# Mutating a nanobody against a Brucella lysozyme inhibitor domain

A tyrosine is the only aromatic residue in this binding site, where it sits on a strand in the company of leucines, valines and several acidic side chains. The target is the C-type lysozyme inhibitor domain-containing protein of Brucella intermedia, and the binder is a 122-residue nanobody. All structures and binding effects described here are computed, and none is measured.

Target sequence: MKNWVVFLGLIFAASSASAGEINIKLPDDTEVTTNSVLYKCGEKNVSVTYYNAGDISLAELELEDETVIASNVISGSGAKYAGGVYIWWTKGETADLYNLMDDPDQSKPTNCVEQ

Starting nanobody: QVQLVESGGGSVQPGESLRLSCQASGRYFRYFNYAWYRQAPGKQRELVARINKRNKATYGDSAWGRFTISRDNTRNTVYLQMTSLNVEDTAVYYCNGDSKNAITGEIKHDYWGRGTQVTVSS

The two are predicted to dock like this:
């Protein structure tokens, strides 16, 4: 009987990427959850990552030439997030993206749907 | 609205350097892309340099290796550092600011300064 111990050699190819990061220390025992959702907005796909930690609720939008961090704000329905010039407003599987610089009256959103 | 005011133009000799400034008004400075264009007499306006809102620069063929575009979000100012100037660089230099819809790419805002003259002659 051959007793062979198979050593599974894990070769980790570390890819070195230069990226910015923001680190925020939260109180001990704060549970942080993340959930990434892909939306179709017209002919483009937009990846949105939701971060929830206690009362903190953020949406990270991956737009064409920018990343937007938007914080949840009070709304009458759905979930409304505000960041920079943007409003991201989700209702069920749909969301509207507003640019308040282009559309200060919030009358011309880009309509997005979960994929 | 945004207003763009160029300064720093003037007359210099070949081989000298010049720094152009573009002062932008308003609270949306960081949300715009900026560019320098130039137009020599009898020629079409051409791109010299562009800097996007994430501080990424690109250059036209005439500027490559000699010119540097930069932006200062705290001073609402865009710069063009020009070195090794030659007579072909003589033109009116225009500051441009634009923004694009992040989904469609449609240009929503497009603003131009009045220009500043750069003259290179011996």
């Amino acid at each position: 009987m051959k007793n062979w111990v198979v050593f599974l050699g894990l070769i980790f190819a570390a890819s070195s990427a230069s990226a910015g990061e923001i680190n925020i220390k939260l109180p001990d025992d704060t549970e942080v959850t993340t959930n990434s959702v892909l939306y179709k907005c017209g002919e483009k796909n937009v990846s949105v990552t939701y971060y929830n930690a206690g009362d903190i609720s953020l949406a990270e939008l991956e737009l064409e030439d920018e990343t937007v961090i938007a914080s949840n704000v009070i709304s009458g329905s759905g979930a409304k997030y505000a960041g920079g010039v943007y409003i991201w407003w989700t209702k069920g599987e749909t969301a509207d993206l507003y640019n308040l610089m282009d559309d200060p009256d919030q009358s011309k959103p880009t309509n997005c749907v979960e994929q | 609205q945004v207003q763009l005011v160029e300064s720093g133009g003037g007359s210099v000799q070949p081989g000298e350097s010049l720094r152009l400034s573009c002062q932008a008004s308003g609270r949306y400075f960081r949300y715009f892309n900026y560019a320098w264009y130039r137009q020599a007499p009898g020629k079409q306006r051409e791109l010299v340099a562009r800097i996007n809102k994430r501080n990424k620069a690109t250059y036209g063929d005439s500027a490559w290796g000699r010119f540097t575009i930069s932006r200062d979000n705290t001073r609402n100012t865009v710069y063009l550092q020009m070195t090794s100037l030659n007579v072909e660089d003589t033109a009116v230099y225009y500051c441009n600011g634009d923004s694009k819809n992040a989904i469609t790419g449609e240009i929503k805002h497009d603003y131009w300064g009045r220009g500043t003259q750069v003259t290179v002659s011996s």

Numbering is sequential along each chain and follows no antibody scheme. In the starting binder, Tyr28, Tyr31 and Phe32 of CDR1 gather around the target's Met101, with both tyrosines also reaching Val85. CDR2 faces the target's Asp65 and Glu66, while CDR3 meets both nonpolar strand residues and the target's loop residue Asp102. Each mutant is made from the running best and compared with it.

## p.Lys53Tyr

The mutation p.Lys53Tyr is predicted to weaken binding to the target. In CDR2, Lys53 forms a salt bridge with the target's Glu66, whereas the tyrosine mutant cannot be placed reliably on the target. A neutral ring probably makes a poor substitute for a flexible cation beside these acidic residues.

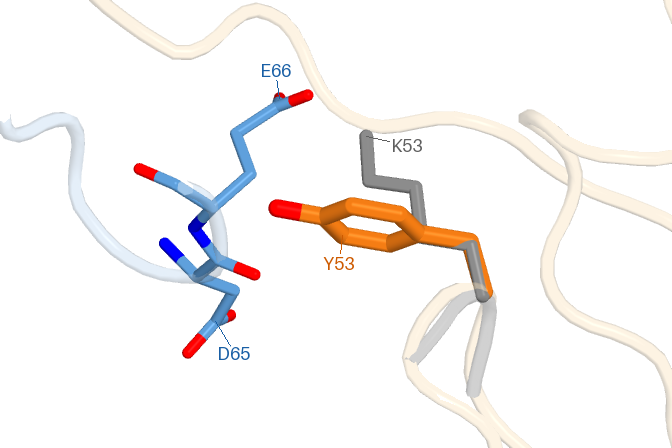
The p.Lys53Tyr mutant is laid onto the earlier pose near target Asp65 and Glu66, with the old side chain gray, the new one orange and target residues blue. Each close-up shows one of several predicted models, with close polar atoms joined by dashes; the text follows the consensus of the predictions, so the two can differ.

## p.Asn101Gln

Against the target, p.Asn101Gln makes for an essentially unchanged binder in the prediction. Asn101 in CDR3 has no consistent partner, and the longer glutamine reaches a hydrogen bond with target Thr110. Binder Ala102 gains contact with target Tyr86, but binder Tyr31 loses target Met101. These changes may cancel, and the asparagine stays.

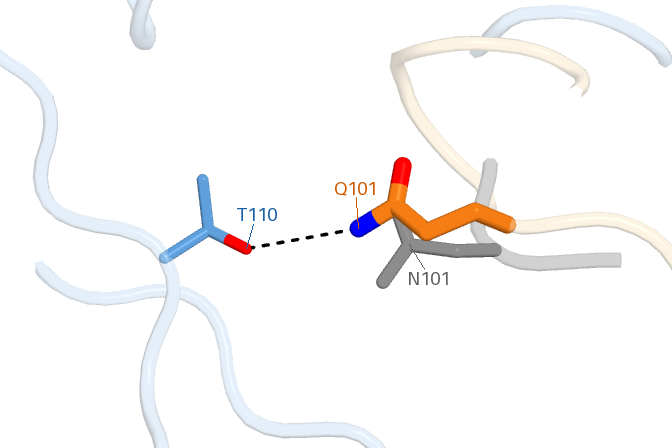
The p.Asn101Gln mutation is shown with target Thr110.

## p.Ala102Ile

Once p.Ala102Ile is made, the binder is expected to grip the target more loosely than the running best does. Ala102 in CDR3 rests against target Leu63, and with isoleucine no dependable binding arrangement emerges. The branched side chain may be too bulky here despite its nonpolar character.

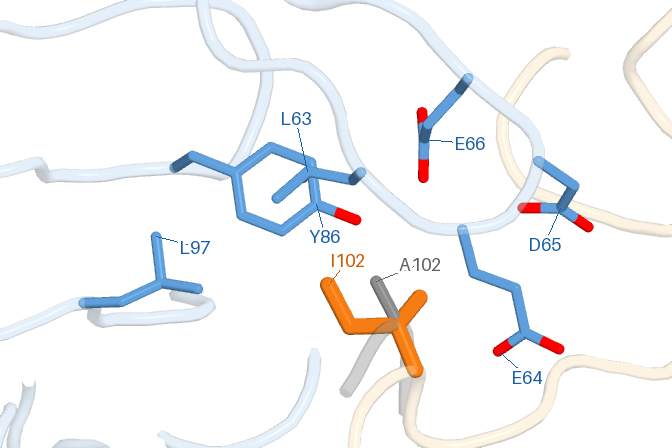
The p.Ala102Ile mutation is shown with target Leu63, Tyr86, Leu97 and the Glu64 to Glu66 stretch.

## p.Ala102Pro/p.Asp110Ser

For predicted binding, p.Ala102Pro/p.Asp110Ser is highly beneficial, and it becomes the running best. Where alanine meets only target Leu63, proline also reaches Tyr86 and Leu97. Binder position 110, also in CDR3, has no lasting target contact before or after. In CDR2, Asn52 settles against target Asp65 and Arg54 gains hydrogen bonds to the backbone of target Leu63 and Glu66, although His109 in CDR3 loses its hydrogen bond to target Asp102.

Proline's compact ring plausibly fills a nonpolar recess while stiffening the loop. However, the serine removes a negative charge from a binder facing an acidic site, so neither mutation can take sole credit.

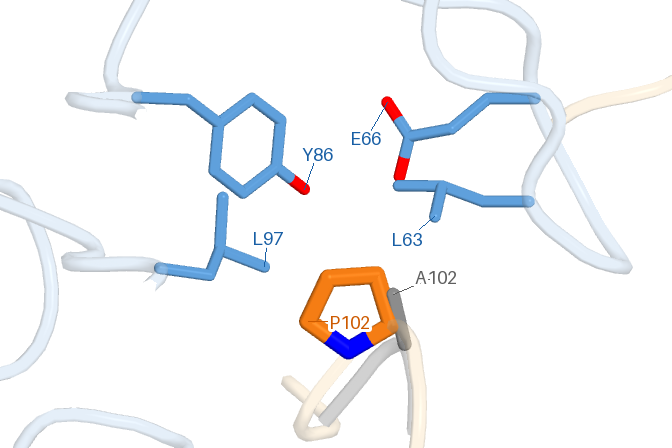
The p.Ala102Pro mutation is shown with target Leu63, Glu66, Tyr86 and Leu97.

## p.Asn52Pro

Compared with the running best, the p.Asn52Pro mutant is predicted to bind far more weakly. Asn52 in CDR2 lies against target Asp65 and hydrogen-bonds to it, while proline keeps no regular contact. Its neighbors shift: Lys53 loses close contact with target Glu66 and bonds to Tyr86, and Arg54 gives up contacts with target Leu63 and Asp65 for a bond to the Thr67 backbone. In this binder, proline appears to unsettle the loop's fit.

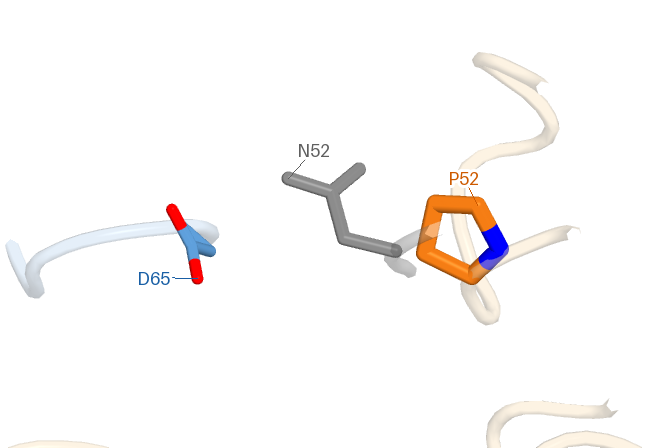
The p.Asn52Pro mutation is shown with target Asp65.

## p.Lys53Arg/p.Ile103Phe

The pair p.Lys53Arg/p.Ile103Phe greatly weakens predicted binding. In the running best, Lys53 lies along target Asp65 and forms a salt bridge with Glu66, while Ile103 in CDR3 nestles among target Cys41, Lys44, Val46, Leu97 and Thr110. The mutant has no trustworthy modelled position on the target. Since arginine keeps the charge, crowding by the phenyl ring is a reasonable suspicion, but the two effects are not separated.

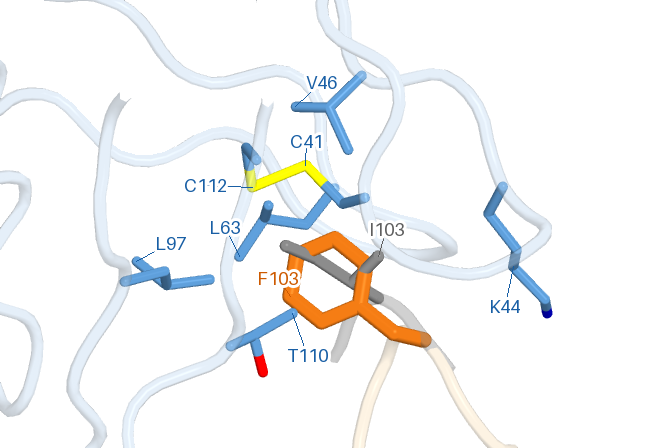
The p.Ile103Phe mutation is shown with target residues including Cys41, Lys44, Val46, Leu97 and Thr110.

## p.Tyr31Glu/p.His109Tyr

Against the target, p.Tyr31Glu/p.His109Tyr makes for a much worse predicted binder. Glutamate in CDR1 still contacts target Val85 and Met101, but offers a charge where tyrosine offers a broad ring, and neighboring Phe32 loses Met101. In CDR3, Tyr109 only grazes target Asp102, against which histidine rests. Binder Lys108 gains a salt bridge to that aspartate, while CDR2 loses contacts with target Asp65 and Leu63. Either mutation could be responsible.

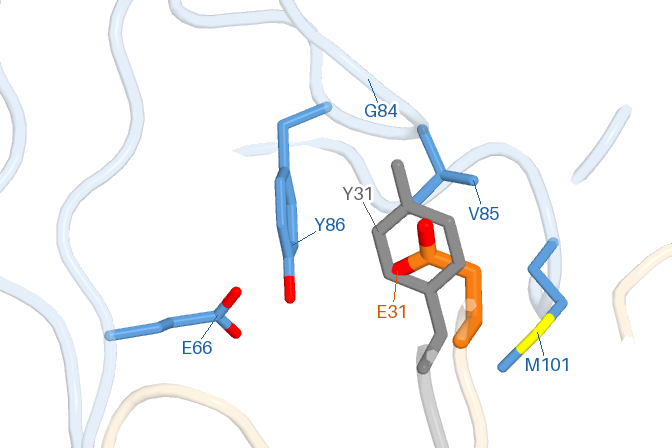
The p.Tyr31Glu mutation is shown with target Glu66, Gly84, Val85, Tyr86 and Met101.

## p.Asp98Glu

With p.Asp98Glu, the binder is expected to hold the target about as tightly as the running best does. Neither acid at this CDR3 position makes a persistent target contact, which probably explains the indifference. Binder His109 regains its hydrogen bond to target Asp102, and binder Arg54 loses one to target Thr67. The aspartate is retained.

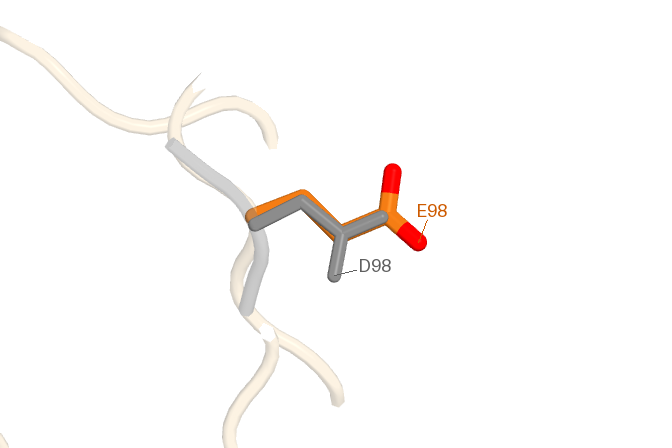
The p.Asp98Glu mutation is shown with no target residue near enough to draw.

## p.Asn33Val

For modelled binding, p.Asn33Val is beneficial, and this mutant becomes the running best. Asparagine and valine at this CDR1 position both merely brush target Asp65, so the contacts do not explain the gain. Valine might help support the binder's own loops.

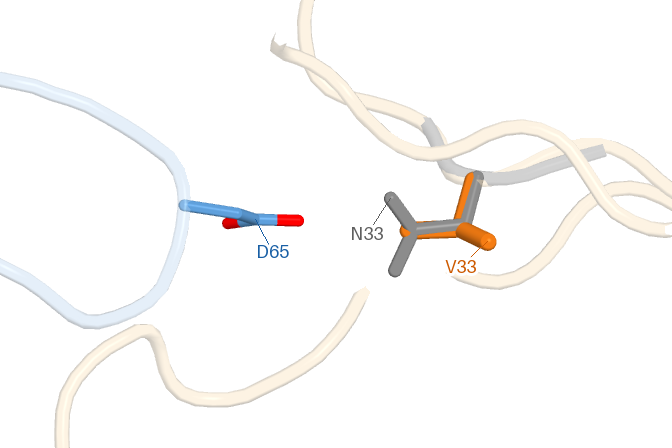
The p.Asn33Val mutation is shown with target Asp65.

## p.Tyr31Thr/p.Gly105Lys

Set against the running best, p.Tyr31Thr/p.Gly105Lys is predicted to bind much more weakly. Tyr31 spans target Val85, Tyr86 and Met101, but the small threonine reaches only Val85. In CDR3, Gly105 hardly meets target Glu64, whereas lysine forms salt bridges with Glu64 and Asp65. Binder Lys53 meanwhile loses its own bridge to Asp65. The lost aromatic surface may outweigh the new charge pairs, or the loop may need glycine's flexibility.

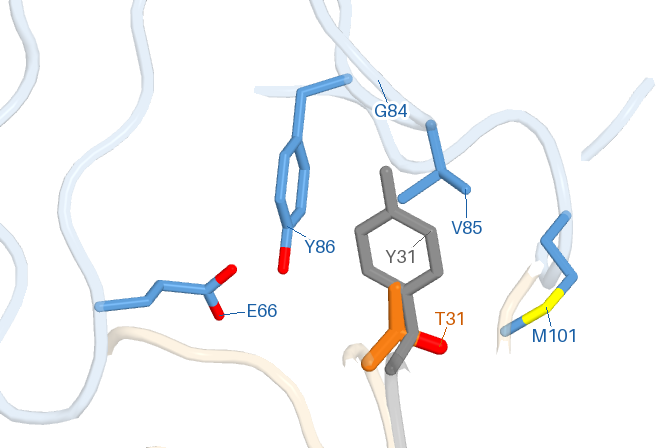
The p.Tyr31Thr mutation is shown with target Glu66, Gly84, Val85, Tyr86 and Met101.

## p.Ser99Asn

The mutation p.Ser99Asn weakens computed binding. Both serine and asparagine at this CDR3 position hydrogen-bond to target Asp102. In the mutant, however, binder Pro102 loses target Leu97 and binder His109 loses target Asp102. The larger side chain seems to keep its own bond at the cost of displacing the loop.

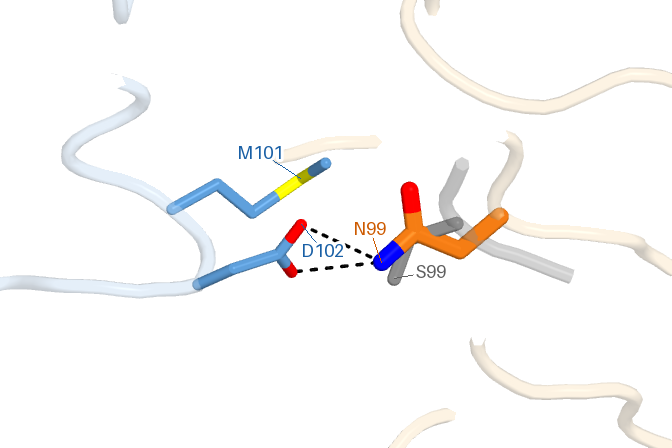
The p.Ser99Asn mutation is shown with target Met101 and Asp102.

## p.Asn101Asp/p.Pro102Ala

The pair p.Asn101Asp/p.Pro102Ala makes for a worse predicted binder. In the running best, Asn101 hydrogen-bonds to target Thr110; aspartate loses this bond and just skims target Glu64, a like charge. Alanine preserves proline's backbone hydrogen bond with Glu64 and its contacts with target Leu63 and Tyr86, but falls short of Leu97. At target Asp102, binder Ser99 and His109 let go as Lys108 forms a salt bridge. Both the added charge and the smaller side chain could contribute.

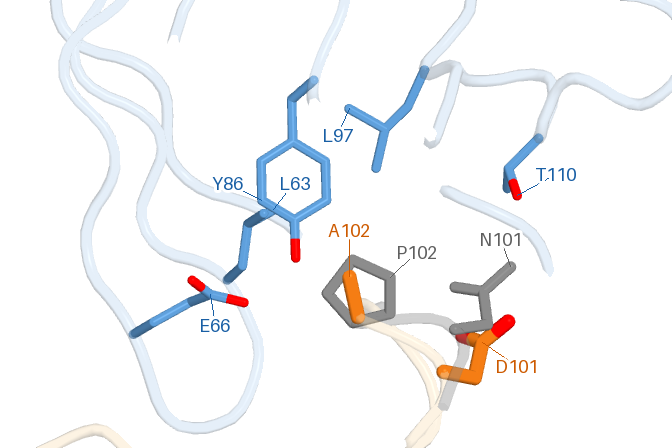
The p.Asn101Asp/p.Pro102Ala mutations are shown with target Leu63, Glu66, Tyr86, Leu97 and Thr110.

## p.Ile103Glu

Once p.Ile103Glu is made, the binder is expected to grip far more loosely than the running best does. Isoleucine occupies the largely nonpolar pocket of target Cys41, Val46, Leu97, Thr110 and Lys44, while the glutamate mutant finds no convincing placement. Burying a carboxylate there is probably too costly, even with a lysine nearby.

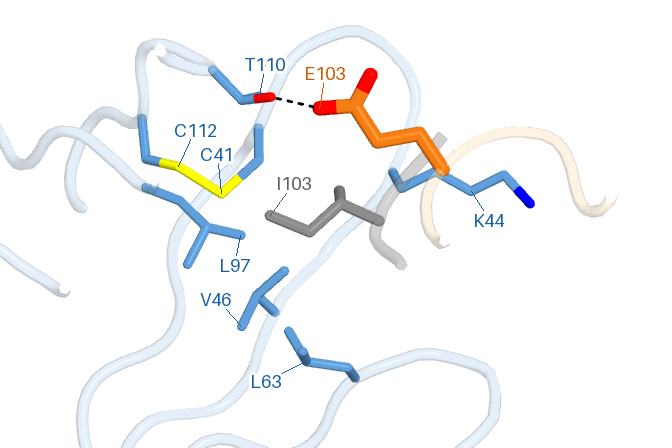
The p.Ile103Glu mutation is shown with target residues including Cys41, Lys44, Val46, Leu97 and Thr110.

## p.Thr104Ile

For predicted binding, p.Thr104Ile is roughly neutral, and threonine stays. Thr104 in CDR3 lightly touches target Lys44 and Thr110, and isoleucine just as lightly touches Cys41 and Lys44. This position seems to sit at the pocket's rim, where extra nonpolar surface has little to cover.

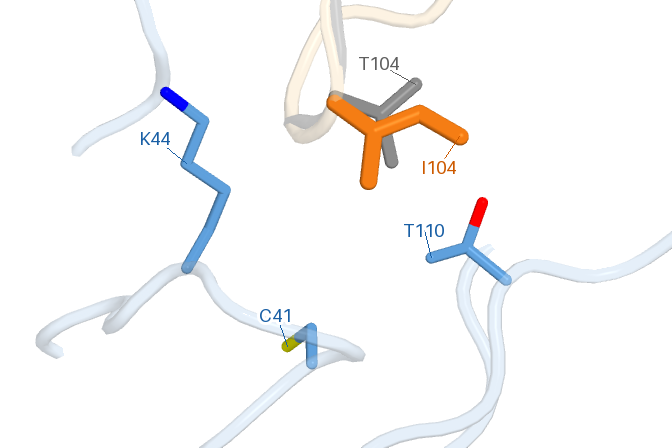
The p.Thr104Ile mutation is shown with target Cys41, Lys44 and Thr110.

## p.Pro102Leu/p.His109Arg

Relative to the running best, p.Pro102Leu/p.His109Arg is modelled as binding far more weakly. Leucine keeps target Leu63 and Tyr86 and adds Glu66, but loses Leu97 and the backbone hydrogen bond with Glu64. Arginine turns histidine's simple contact with target Asp102 into a salt bridge and a bond to its backbone. Meanwhile, binder Asn52 and Lys53 lose their hold on target Asp65. An oversized residue at binder position 102 would agree with the isoleucine result, though arginine may share the blame.

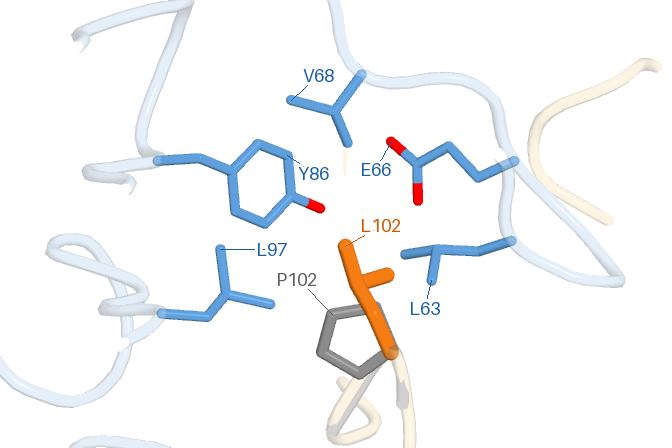
The p.Pro102Leu mutation is shown with target Leu63, Glu66, Val68, Tyr86 and Leu97.

## p.Asn52Pro with Val33 present

Here p.Asn52Pro strengthens predicted binding and becomes the running best. Asn52 now rests against target Asp65 without a hydrogen bond, and proline scarcely reaches it. The backbones of binder Arg54 and Asn55 gain hydrogen bonds to Asp65, and Asn55 also bonds to the backbone of target Glu64. Lost are the salt bridge from binder Lys53 to Asp65 and the bond from Arg54 to the target's Glu66 backbone.

The same mutation fared far worse earlier, in a binder differing only at position 33. With valine there, proline may have no hydrogen bond to sacrifice and may instead shape CDR2 around the aspartate.

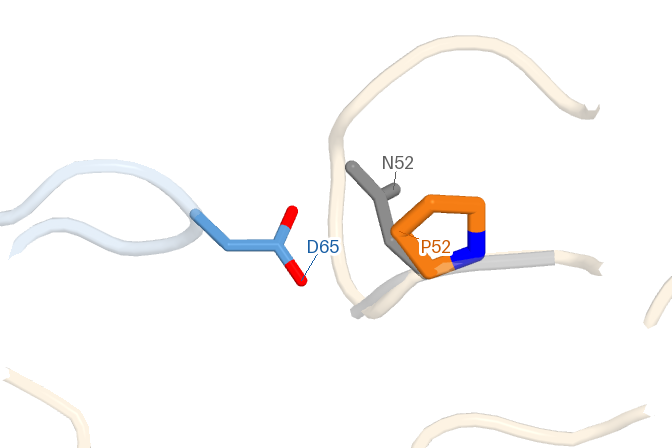
The p.Asn52Pro mutation is shown in the Val33 binder with target Asp65.

## p.Pro102Gly

Against the target, p.Pro102Gly makes for a far worse predicted binder. Proline sits against target Leu63, Tyr86 and Leu97, and the glycine mutant yields no reliable complex. Glycine removes both the nonpolar ring and its restraint on the backbone, and either loss may matter.

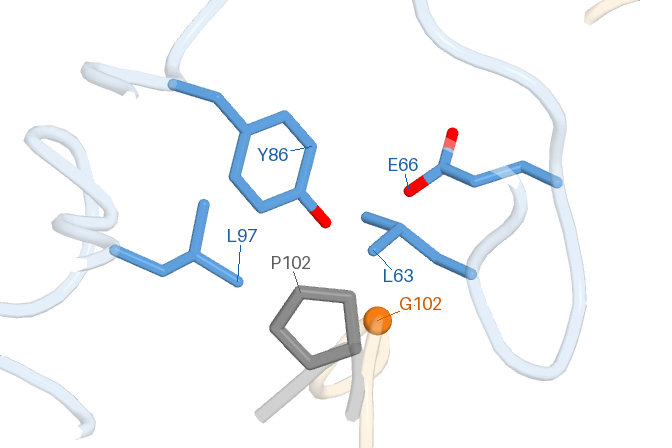
The p.Pro102Gly mutation is shown with target Leu63, Glu66, Tyr86 and Leu97.

## The final design

The best design overall carries p.Asn33Val/p.Asn52Pro/p.Ala102Pro/p.Asp110Ser. Its interface is modelled with confidence, and its predicted binding is far better than that of the starting nanobody.

Final sequence: QVQLVESGGGSVQPGESLRLSCQASGRYFRYFVYAWYRQAPGKQRELVARIPKRNKATYGDSAWGRFTISRDNTRNTVYLQMTSLNVEDTAVYYCNGDSKNPITGEIKHSYWGRGTQVTVSS

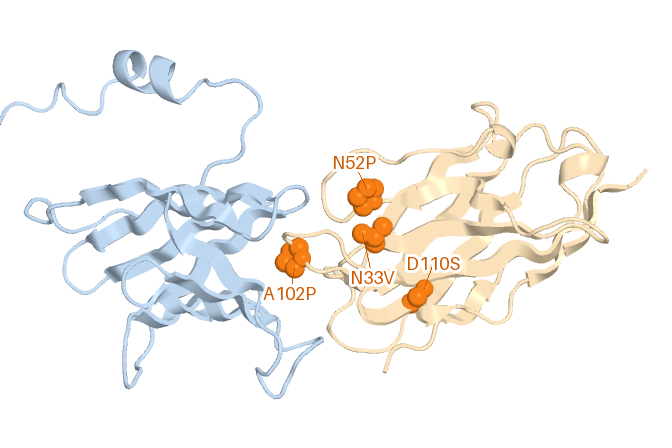
The final complex is shown with the target pale blue, the binder pale orange and the side chains that differ from the start as orange spheres.

## What this target wants from a binder

The predictions favor a close nonpolar fit from CDR3. Binder Pro102 suits target Leu63, Tyr86 and Leu97, and binder Ile103 suits the adjoining pocket around target Cys41 and Val46. Glycine or a bulky aliphatic residue at 102 is best avoided, as is an acid at 103. Phenylalanine at 103 is suspect, though tested only in a pair.

At the target's acidic stretch from Glu64 to Glu66, the models favor positive charge and hydrogen-bond donors, supplied by binder Lys53, Arg54 and Asn55. Proline at binder position 52 helps only with Val33 present. Binder Ser99 provides a suitably small donor for target Asp102, and the CDR1 aromatics cover target Val85 and Met101. Both mutants lacking Tyr31 fare poorly, although each carries a second mutation.

The changes tried at binder positions 98 and 104, and glutamine at 101, make little predicted difference. New salt bridges appear in several weaker mutants, so the predictions favor preserving the fit of the loops over adding a charge pair at its expense.